Scientist: The target is a response regulator receiver domain-containing protein from Alphaproteobacteria.
Target sequence: MDMCDLVEEAGFEAVLARDADHAIAILTGRLDITIVFTDIDMPGSMNGLKLAAAIRERWPPIEIIITTAGLAPDLSSLPARAIFLPKPLVPDDAIRTLQTLAP
Starting binder, the first reference: SPSPPILPVPKGGGAFGRLFKQVRDLIGDEELAKKVLLKFLEERADWFNPEAAEETFRKVLEENVESEKIREKVFEKFKEWLERWIERERARQ

Here is the predicted structure of the unmutated complex.
């Protein structure tokens, strides 16, 4: 079960961004997105931690879930109120987290 | 392996919850209501500083909504919503 399948099983539409810059572009034009689910280790100009910080600054109501297959981050490095879910994702935990964060 | 960002969209409300519908109904123009809220987001106000956030929102209203009567009604709904949002966010941490 991939991450898009988990998101849809939790009751959401899964909108994919190619990278952090694309995610920001999508968020700039929409009010219906409530959660950003991002891997720390994304390639490109901005990693997942930088993306999460930018989102927290500009879109305070958006919930942030951060995941990684690598070394768990220091909790102090996460944006305020971000949730960390380590990989491999446990489907029931991921679904429950998504449902708790959304109305 | 890294995965791209996923942006879950609920099948109901949005980032502003009920506030968007209230603003839309008061302004009577869905696209203008969306513009007001998007412009407010662009200002990057500190939402945990309600006086500053409210002043920012008031300025966005003044720039985009002609009727003072509508601006005051919308502003009151925003203040109520922001207060509840702050309360919920502080209760989490």
């Amino acid at each position: 079960m991939d991450m898009c399948d988990l998101v849809e099983e939790a009751g959401f539409e899964a909108v994919l961004a190619r990278d952090a810059d694309h995610a920001i572009a999508i968020l700039t034009g929409r009010l219906d997105i409530t959660i950003v689910f991002t891997d720390i280790d994304m390639p490109g100009s901005m990693n997942g931690l930088k993306l999460a910080a930018a989102i927290r600054e500009r879109w305070p109501p958006i919930e942030i879930i951060i995941t990684t297959a690598g070394l768990a981050p220091d909790l102090s490095s996460l944006p305020a109120r971000a949730i960390f879910l380590p990989k491999p994702l446990v489907p029931d935990d991921a679904i429950r987290t998504l449902q708790t964060l959304a109305p | 392996s890294p995965s791209p960002p996923i942006l879950p969209v609920p099948k109901g409300g949005g980032a502003f919850g009920r506030l968007f519908k209230q603003v839309r109904d008061l302004i009577g123009d869905e696209e203008l209501a969306k513009k007001v809220l998007l412009k407010f987001l662009e200002e990057r106000a500190d939402w945990f500083n309600p006086e500053a956030a409210e002043e920012t929102f008031r300025k966005v209203l003044e720039e985009n909504v002609e009727s003072e009567k509508i601006r005051e009604k919308v502003f009151e709904k925003f203040k109520e919503w922001l207060e509840r949002w702050i309360e919920r966010e502080r209760a989490r941490q």

Colleague: The structures here are computed, and every shift in binding is a prediction, not a measurement.

Scientist: Take L41R/R92F first. On the binder, L41 in helix 2 rests on the target's W59, and R92 in helix 4 forms a salt bridge with the target's E63. Affinity-enhancing, affinity-reducing or affinity-neutral?

Colleague: Affinity-reducing, by a plain margin in the prediction, so the reference stays. R41 still lies against W59, and its side chain hydrogen-bonds to the backbone of L27, T28 and R30. F92 touches T100 and L101 instead of pairing with E63. Losing that charge pair probably hurts, but the two mutations came together and can't be separated.

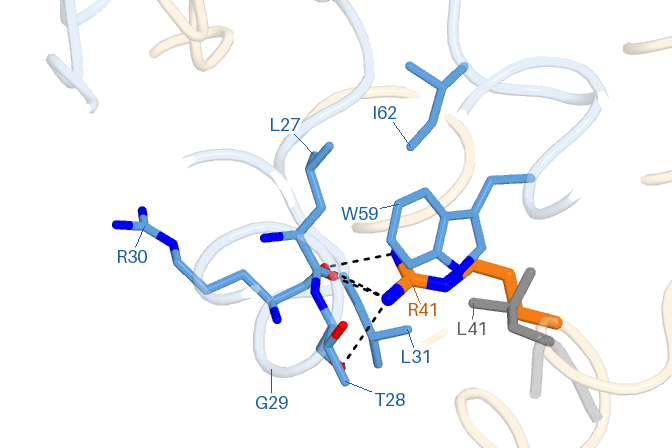
Close-up of L41R, with the old side chain in gray, the new one in orange and the target's residues, including W59, L27, T28 and R30, in blue. These views use one predicted model apiece and draw its polar contacts as dashes; only those that persist from model to model count as bonds in the text.

Scientist: Next is P5A/R92E. P5 sits in the loop before strand 1, against the target's A17, D19, A23, M42 and L51, and its backbone pairs with A17's. R92 is again the partner of E63. Is this design likely to be harmful to binding?

Colleague: Yes, it is predicted to be plainly harmful, and the reference holds. A5 keeps the backbone pairing, but of the side-chain contacts only M42 remains. E92 now sits near E63, acid beside acid. A smaller side chain and a reversed charge are both plausible causes, and their shares are unknown.

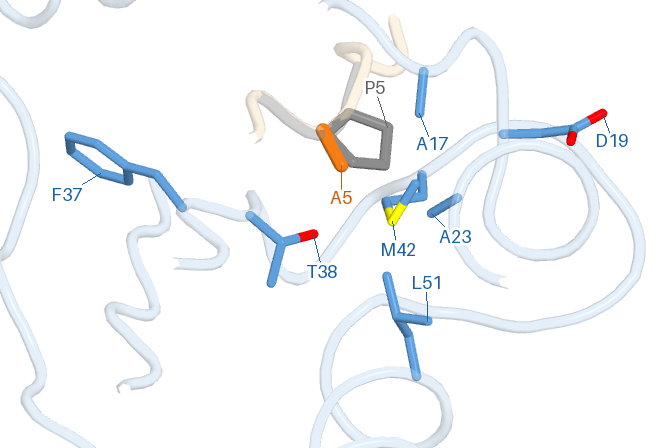
Close-up of P5A, with the target's A17, D19, A23, M42 and L51 among the residues drawn.

Scientist: Now V9E/L41A, on the same reference. V9 lies in strand 1, its backbone paired with the target's E13 and its side chain on D32 and I33. L41 is the residue on W59. Is that a favourable change for binding?

Colleague: No, it is unfavourable, and the predicted loss is large. The model no longer places the binder with confidence, so there are no new contacts to interpret. One likely problem is E9, which would put a negative charge near D32 and E13, both acidic. L41A may contribute too. The reference is unchanged.

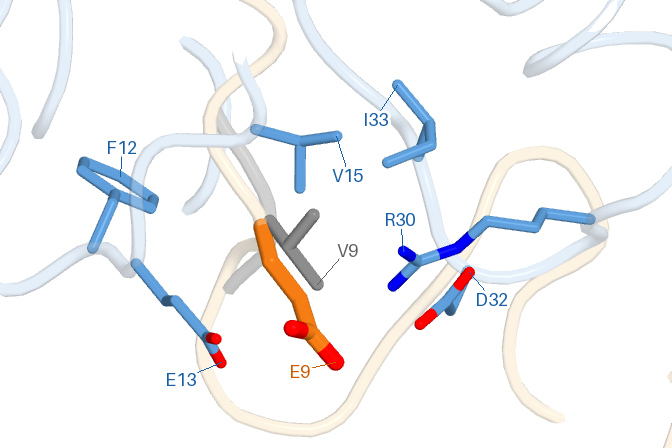
Close-up of V9E, with the target's E13, D32 and I33 among the residues drawn.

Scientist: How would you categorise G14A/W85M? G14, in the loop after strand 1, only grazes the target's L31, D32 and T34. W85, in helix 4, stacks against P60 and P61.

Colleague: Affinity-reducing, with another large predicted drop, and again the binding pose can't be trusted. Methionine is nonpolar but lacks tryptophan's broad aromatic surface, which may be what the two prolines need. The glycine change could also matter, and nothing here isolates either one. We keep the reference.

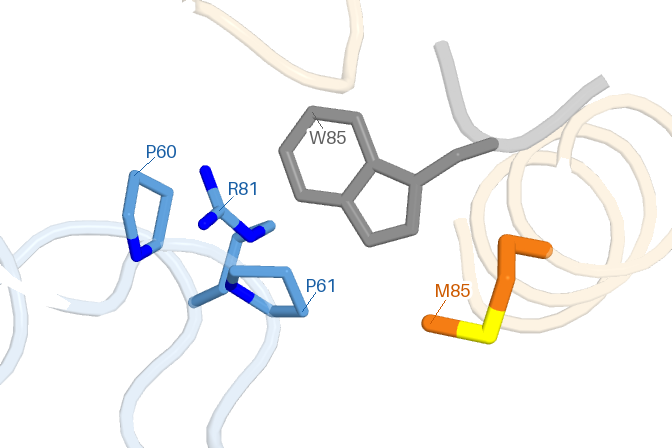
Close-up of W85M, with the target's P60, P61 and R81 drawn.

Scientist: Is E42M/F48Y likely to be harmful? E42, at the end of helix 2, has slight contact with the target's R58, and F48, in the following loop, has slight contact with R81.

Colleague: Likely harmful, yes; the model puts it plainly below the reference, which stays. Y48 gains a hydrogen bond to R81, yet that doesn't rescue the design. The binder's new M42 finds no steady partner, and nearby R44 loses its salt bridge with the target's E57. Swapping out E42 also removes a negative charge near R58, which may be part of the cost.

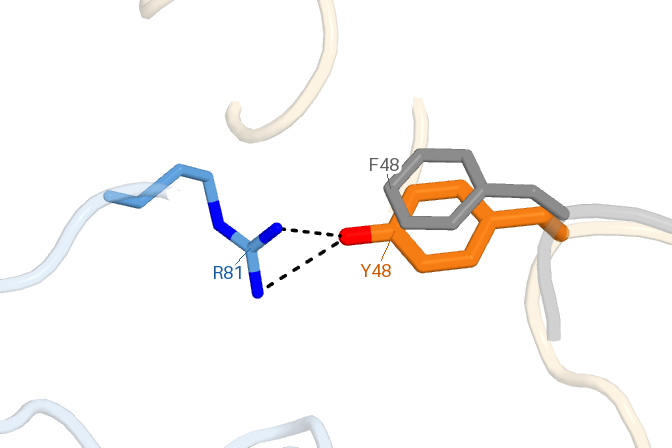
Close-up of F48Y, with the target's R81 drawn.

Scientist: Would P2F/L41Q be favourable? P2, near the binder's N-terminus, touches the target's D41, and L41 still covers W59.

Colleague: Unfavourable, with a plain predicted loss, so nothing is carried forward. F2 keeps D41 and adds P43, while Q41 stays on W59. Elsewhere, K34 loses its hydrogen bond to the backbone of G29, and R44 loses E57. A polar glutamine probably suits W59's face less well than leucine, though F2 can't be cleared of blame.

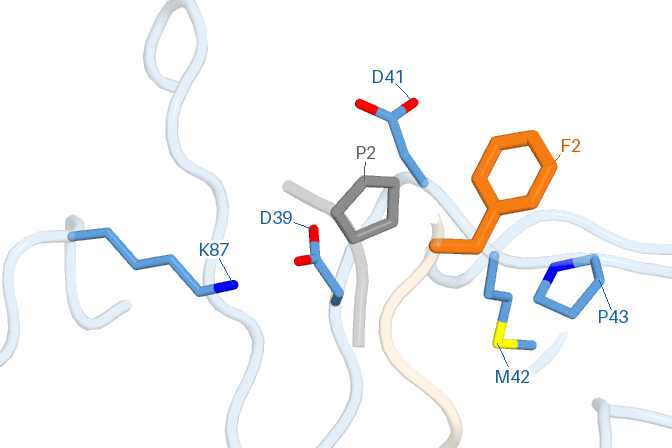
Close-up of P2F, with the target's D41 and P43 among the residues drawn.

Scientist: Categorise S3P/I6V. S3 makes light contact with the target's M3, D39, M42 and K87. I6, in strand 1, packs on M3, A14 and L16, and its backbone pairs with F37.

Colleague: Affinity-neutral, as predicted: about level with the reference, which we retain. V6 keeps all of I6's contacts and reaches V7, while P3 settles on M3 and D39. Valine is only slightly smaller than isoleucine and just as nonpolar, which probably explains the small effect.

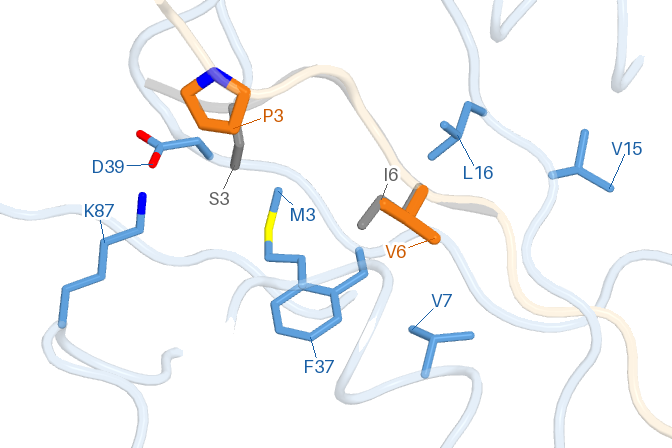
Close-up of I6V and S3P, with the target's M3, L16, F37 and D39 among the residues drawn.

Scientist: And L7Y/E89F: harmful or not? L7, in strand 1, is buried among the target's V15, A23, I26, I33 and V36, with its backbone paired to V15. E89, in helix 4, forms a salt bridge with R81 but also sits near the like-charged E63.

Colleague: Likely harmful, by a plain predicted margin; the reference stays. Y7 keeps every one of those contacts and adds A17. F89 lies on A80 and R81 without the salt bridge. The contact list looks healthy, so it doesn't explain the loss. Tyrosine's polar hydroxyl in a greasy pocket is one possible reason.

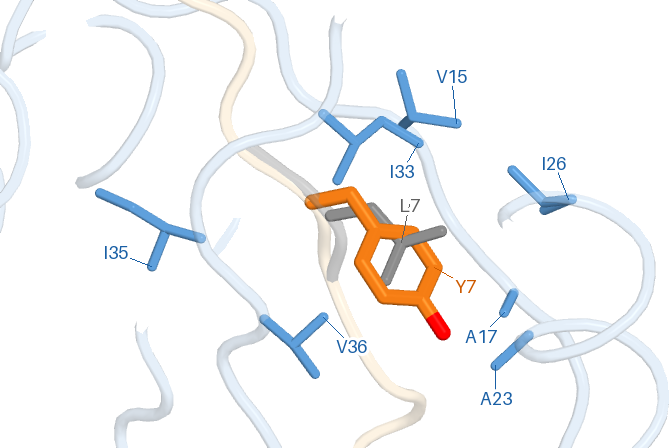
Close-up of L7Y, with the target's V15, A23, I26, I33 and V36 among the residues drawn.

Scientist: Is P4E/E89M a favourable change? P4, in the N-terminal loop, only brushes the target's A17, R18 and F37. E89 is the residue between R81 and E63.

Colleague: Favourable: the prediction is plainly better, and this design becomes the reference. E4 now rests on R18, its opposite in charge. M89 still covers R81 and, though it gives up the salt bridge, no longer sets a negative charge near E63. Both changes make sense, but the gain belongs to the pair.

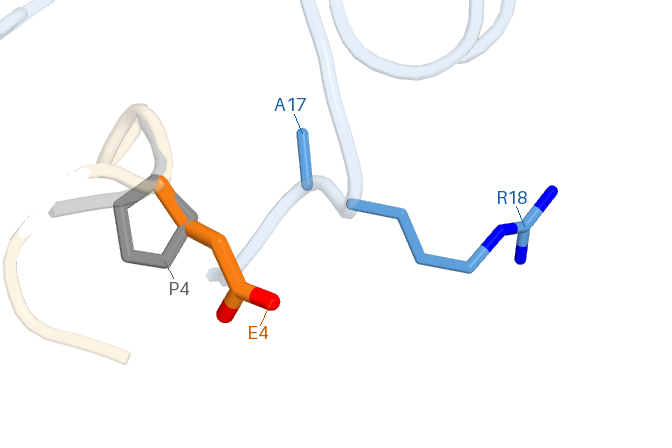
Close-up of P4E, with the target's A17 and R18 drawn.

Scientist: On that new reference, how do you categorise I6L/P8L? I6 packs on the target's M3, C4, A14 and L16. P8, also in strand 1, packs on V7, F12, I35 and L98, with its backbone paired to T34.

Colleague: Affinity-enhancing, and the predicted gain is large, so both mutations are carried forward. L8 touches V7, F12, A14 and I35, and its backbone now pairs with I35 as well as T34. L6 keeps M3, L16 and the pairing with F37. Further along, K11's backbone pairs with G11. Leucine suits this nonpolar surface, and the fuller strand pairing probably helps, though the two mutations can't be ranked against each other.

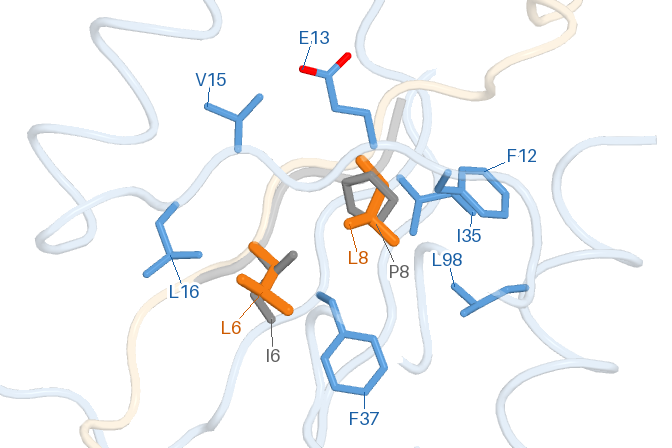
Close-up of P8L and I6L, with the target's F12, L16, I35 and F37 among the residues drawn.

Scientist: Then G17W, on its own. G17, in helix 1, barely meets the target's L31. Is it likely to be harmful?

Colleague: No, likely beneficial, with a plain predicted improvement, and it joins the reference. W17 packs on L31 and D32. A large aromatic side chain probably covers surface that glycine left bare, and here the credit goes to a single mutation.

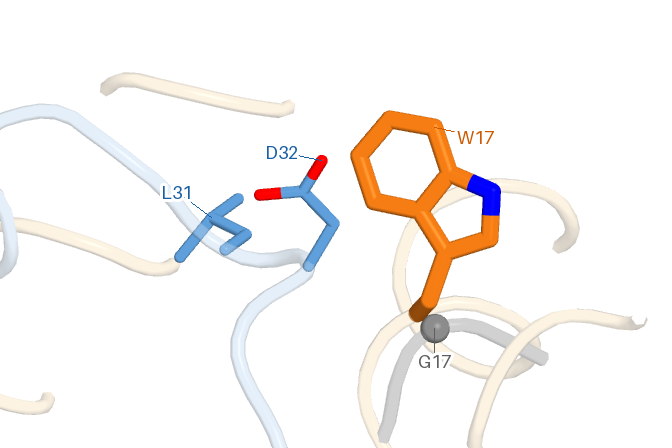
Close-up of G17W, with the target's L31 and D32 drawn.

Scientist: With W17 in place, is R44Q favourable? R44, in the loop after helix 2, forms a salt bridge with the target's E57 but lies close to the like-charged R58.

Colleague: Neither favourable nor harmful; binding is predicted to be about the same, and the reference keeps R44. Q44 rests on R58 instead. Losing the attraction to E57 may be offset by losing the repulsion from R58.

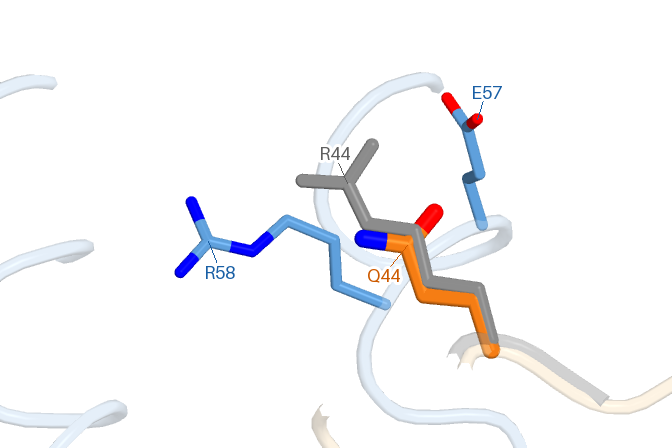
Close-up of R44Q, with the target's E57 and R58 drawn.

Scientist: Categorise E4S/R44W. In the current reference E4 lies on the target's L16, and R44 still pairs with E57.

Colleague: Affinity-reducing, with a large predicted loss; neither mutation is kept. S4 still touches L16. W44 moves onto P60 and P61, while W47 and F16 lose P61 and F48 loses R81. The bulky newcomer probably displaces neighbours that were already well placed, though E4S may share the blame.

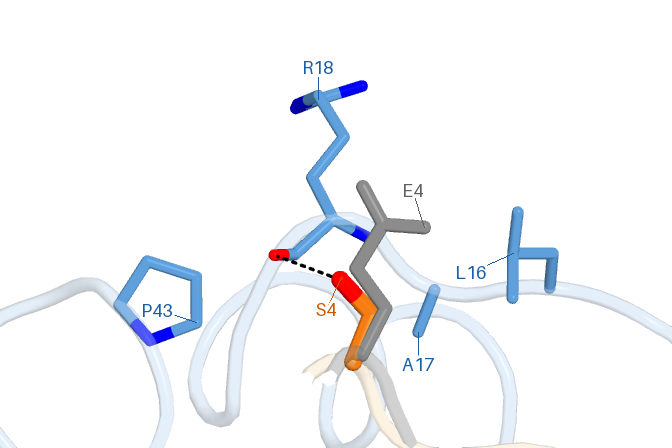
Close-up of E4S, with the target's L16, A17, R18 and P43 drawn.

Scientist: Is P5L/L41M likely to be harmful? P5 fills the site formed by A17, D19, A23, M42 and L51, and L41 covers W59.

Colleague: Likely neutral: the model sees no clear difference, and the reference remains. L5 keeps P5's contacts and adds T38, while M41 holds W59 and adds P61. R44 loses its salt bridge with E57. Both replacements are nonpolar and of useful size, which fits the result.

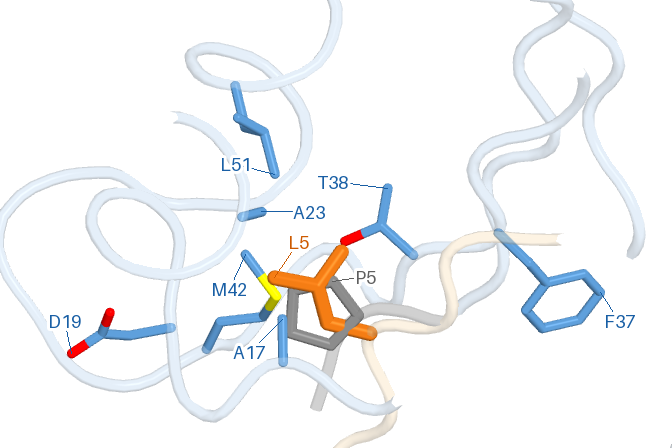
Close-up of P5L, with the target's A17, D19, A23, T38, M42 and L51 among the residues drawn.

Scientist: What about M89I, favourable or not? M89 lies on the target's R81.

Colleague: Neutral, by prediction, so M89 stays in the reference. I89 covers R81 in much the same way, one nonpolar side chain replacing another. R92 does lose a hydrogen bond to R81's backbone, with no visible penalty.

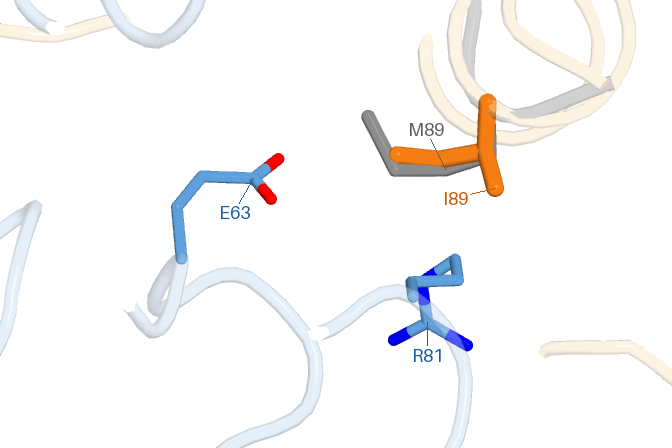
Close-up of M89I, with the target's E63 and R81 drawn.

Scientist: Categorise S3P/L6V. S3 touches D39, and L6 packs on M3 and L16 with its backbone paired to F37.

Colleague: Affinity-neutral in the prediction, and the reference is unchanged. V6 trades M3 for A14 but keeps L16 and the strand pairing. P3 has only light contact with D39 and M42. The site seems to accept nonpolar side chains of slightly different size.

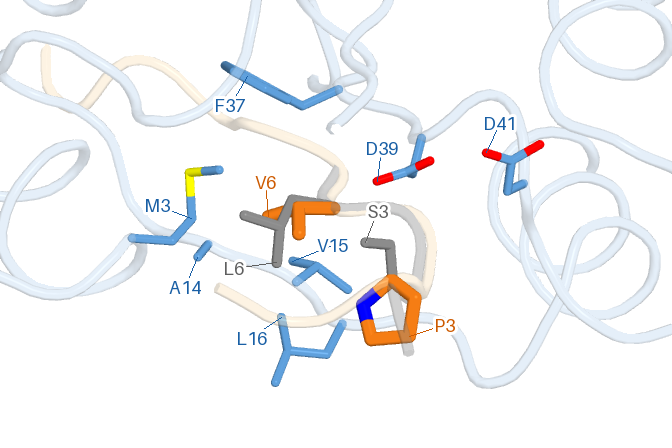
Close-up of L6V and S3P, with the target's M3, A14, L16, F37 and D39 among the residues drawn.

Scientist: And E4L, alone: is it likely to harm binding, given that E4 rests on L16?

Colleague: Likely neutral; it is predicted to bind about as well as the reference, which keeps E4. L4 touches L16 and R18. A nonpolar side chain can use L16 too, so the negative charge doesn't appear essential.

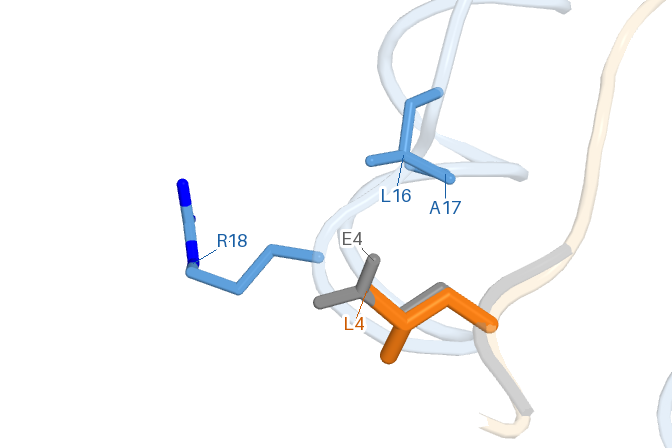
Close-up of E4L, with the target's L16, A17 and R18 drawn.

Scientist: Which design stands as the overall best?

Colleague: The one carrying P4E, E89M, I6L, P8L and G17W, predicted to be far better than the start.
Final binder sequence: SPSEPLLLVPKGGGAFWRLFKQVRDLIGDEELAKKVLLKFLEERADWFNPEAAEETFRKVLEENVESEKIREKVFEKFKEWLERWIERMRARQ

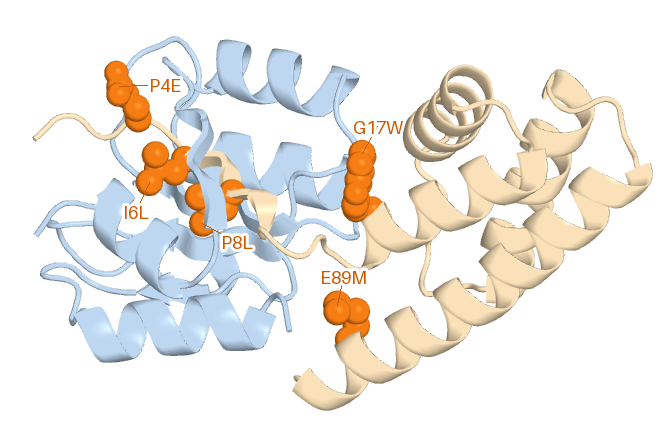
The whole final complex, with the target in pale blue, the binder in pale orange and the side chains that differ from the start as orange spheres.

Scientist: So what does this target want from a binder?

Colleague: Above all, the predictions favor a nonpolar strand 1 that pairs with the target's backbone. Position 6 accepts isoleucine, valine or leucine. Leucine is the choice at 8, on the evidence of a paired gain. Keep leucine at 7 and valine at 9, since tyrosine and glutamate there came with losses, each alongside another mutation. Position 5 needs nonpolar bulk: proline or leucine serves, while alanine appeared in a losing pair.

Around the target's L31, a large aromatic at 17 is the clearest single lesson. On W59, leucine or methionine at 41 looks sound; arginine, glutamine and alanine all appeared in losing pairs. For P60 and P61, keep the tryptophans at 47 and 85, but don't crowd in another at 44, where arginine or glutamine will do.

Near the target's charges, keep arginine at 92 facing E63, as both replacements came with losses. At 89, methionine or isoleucine can cover R81. Position 4 tolerates glutamate or leucine. What to avoid is an acid near E63 or beside D32, and polar groups against the greasy strand surface. Where mutations were paired, treat the advice as provisional until each is tested alone.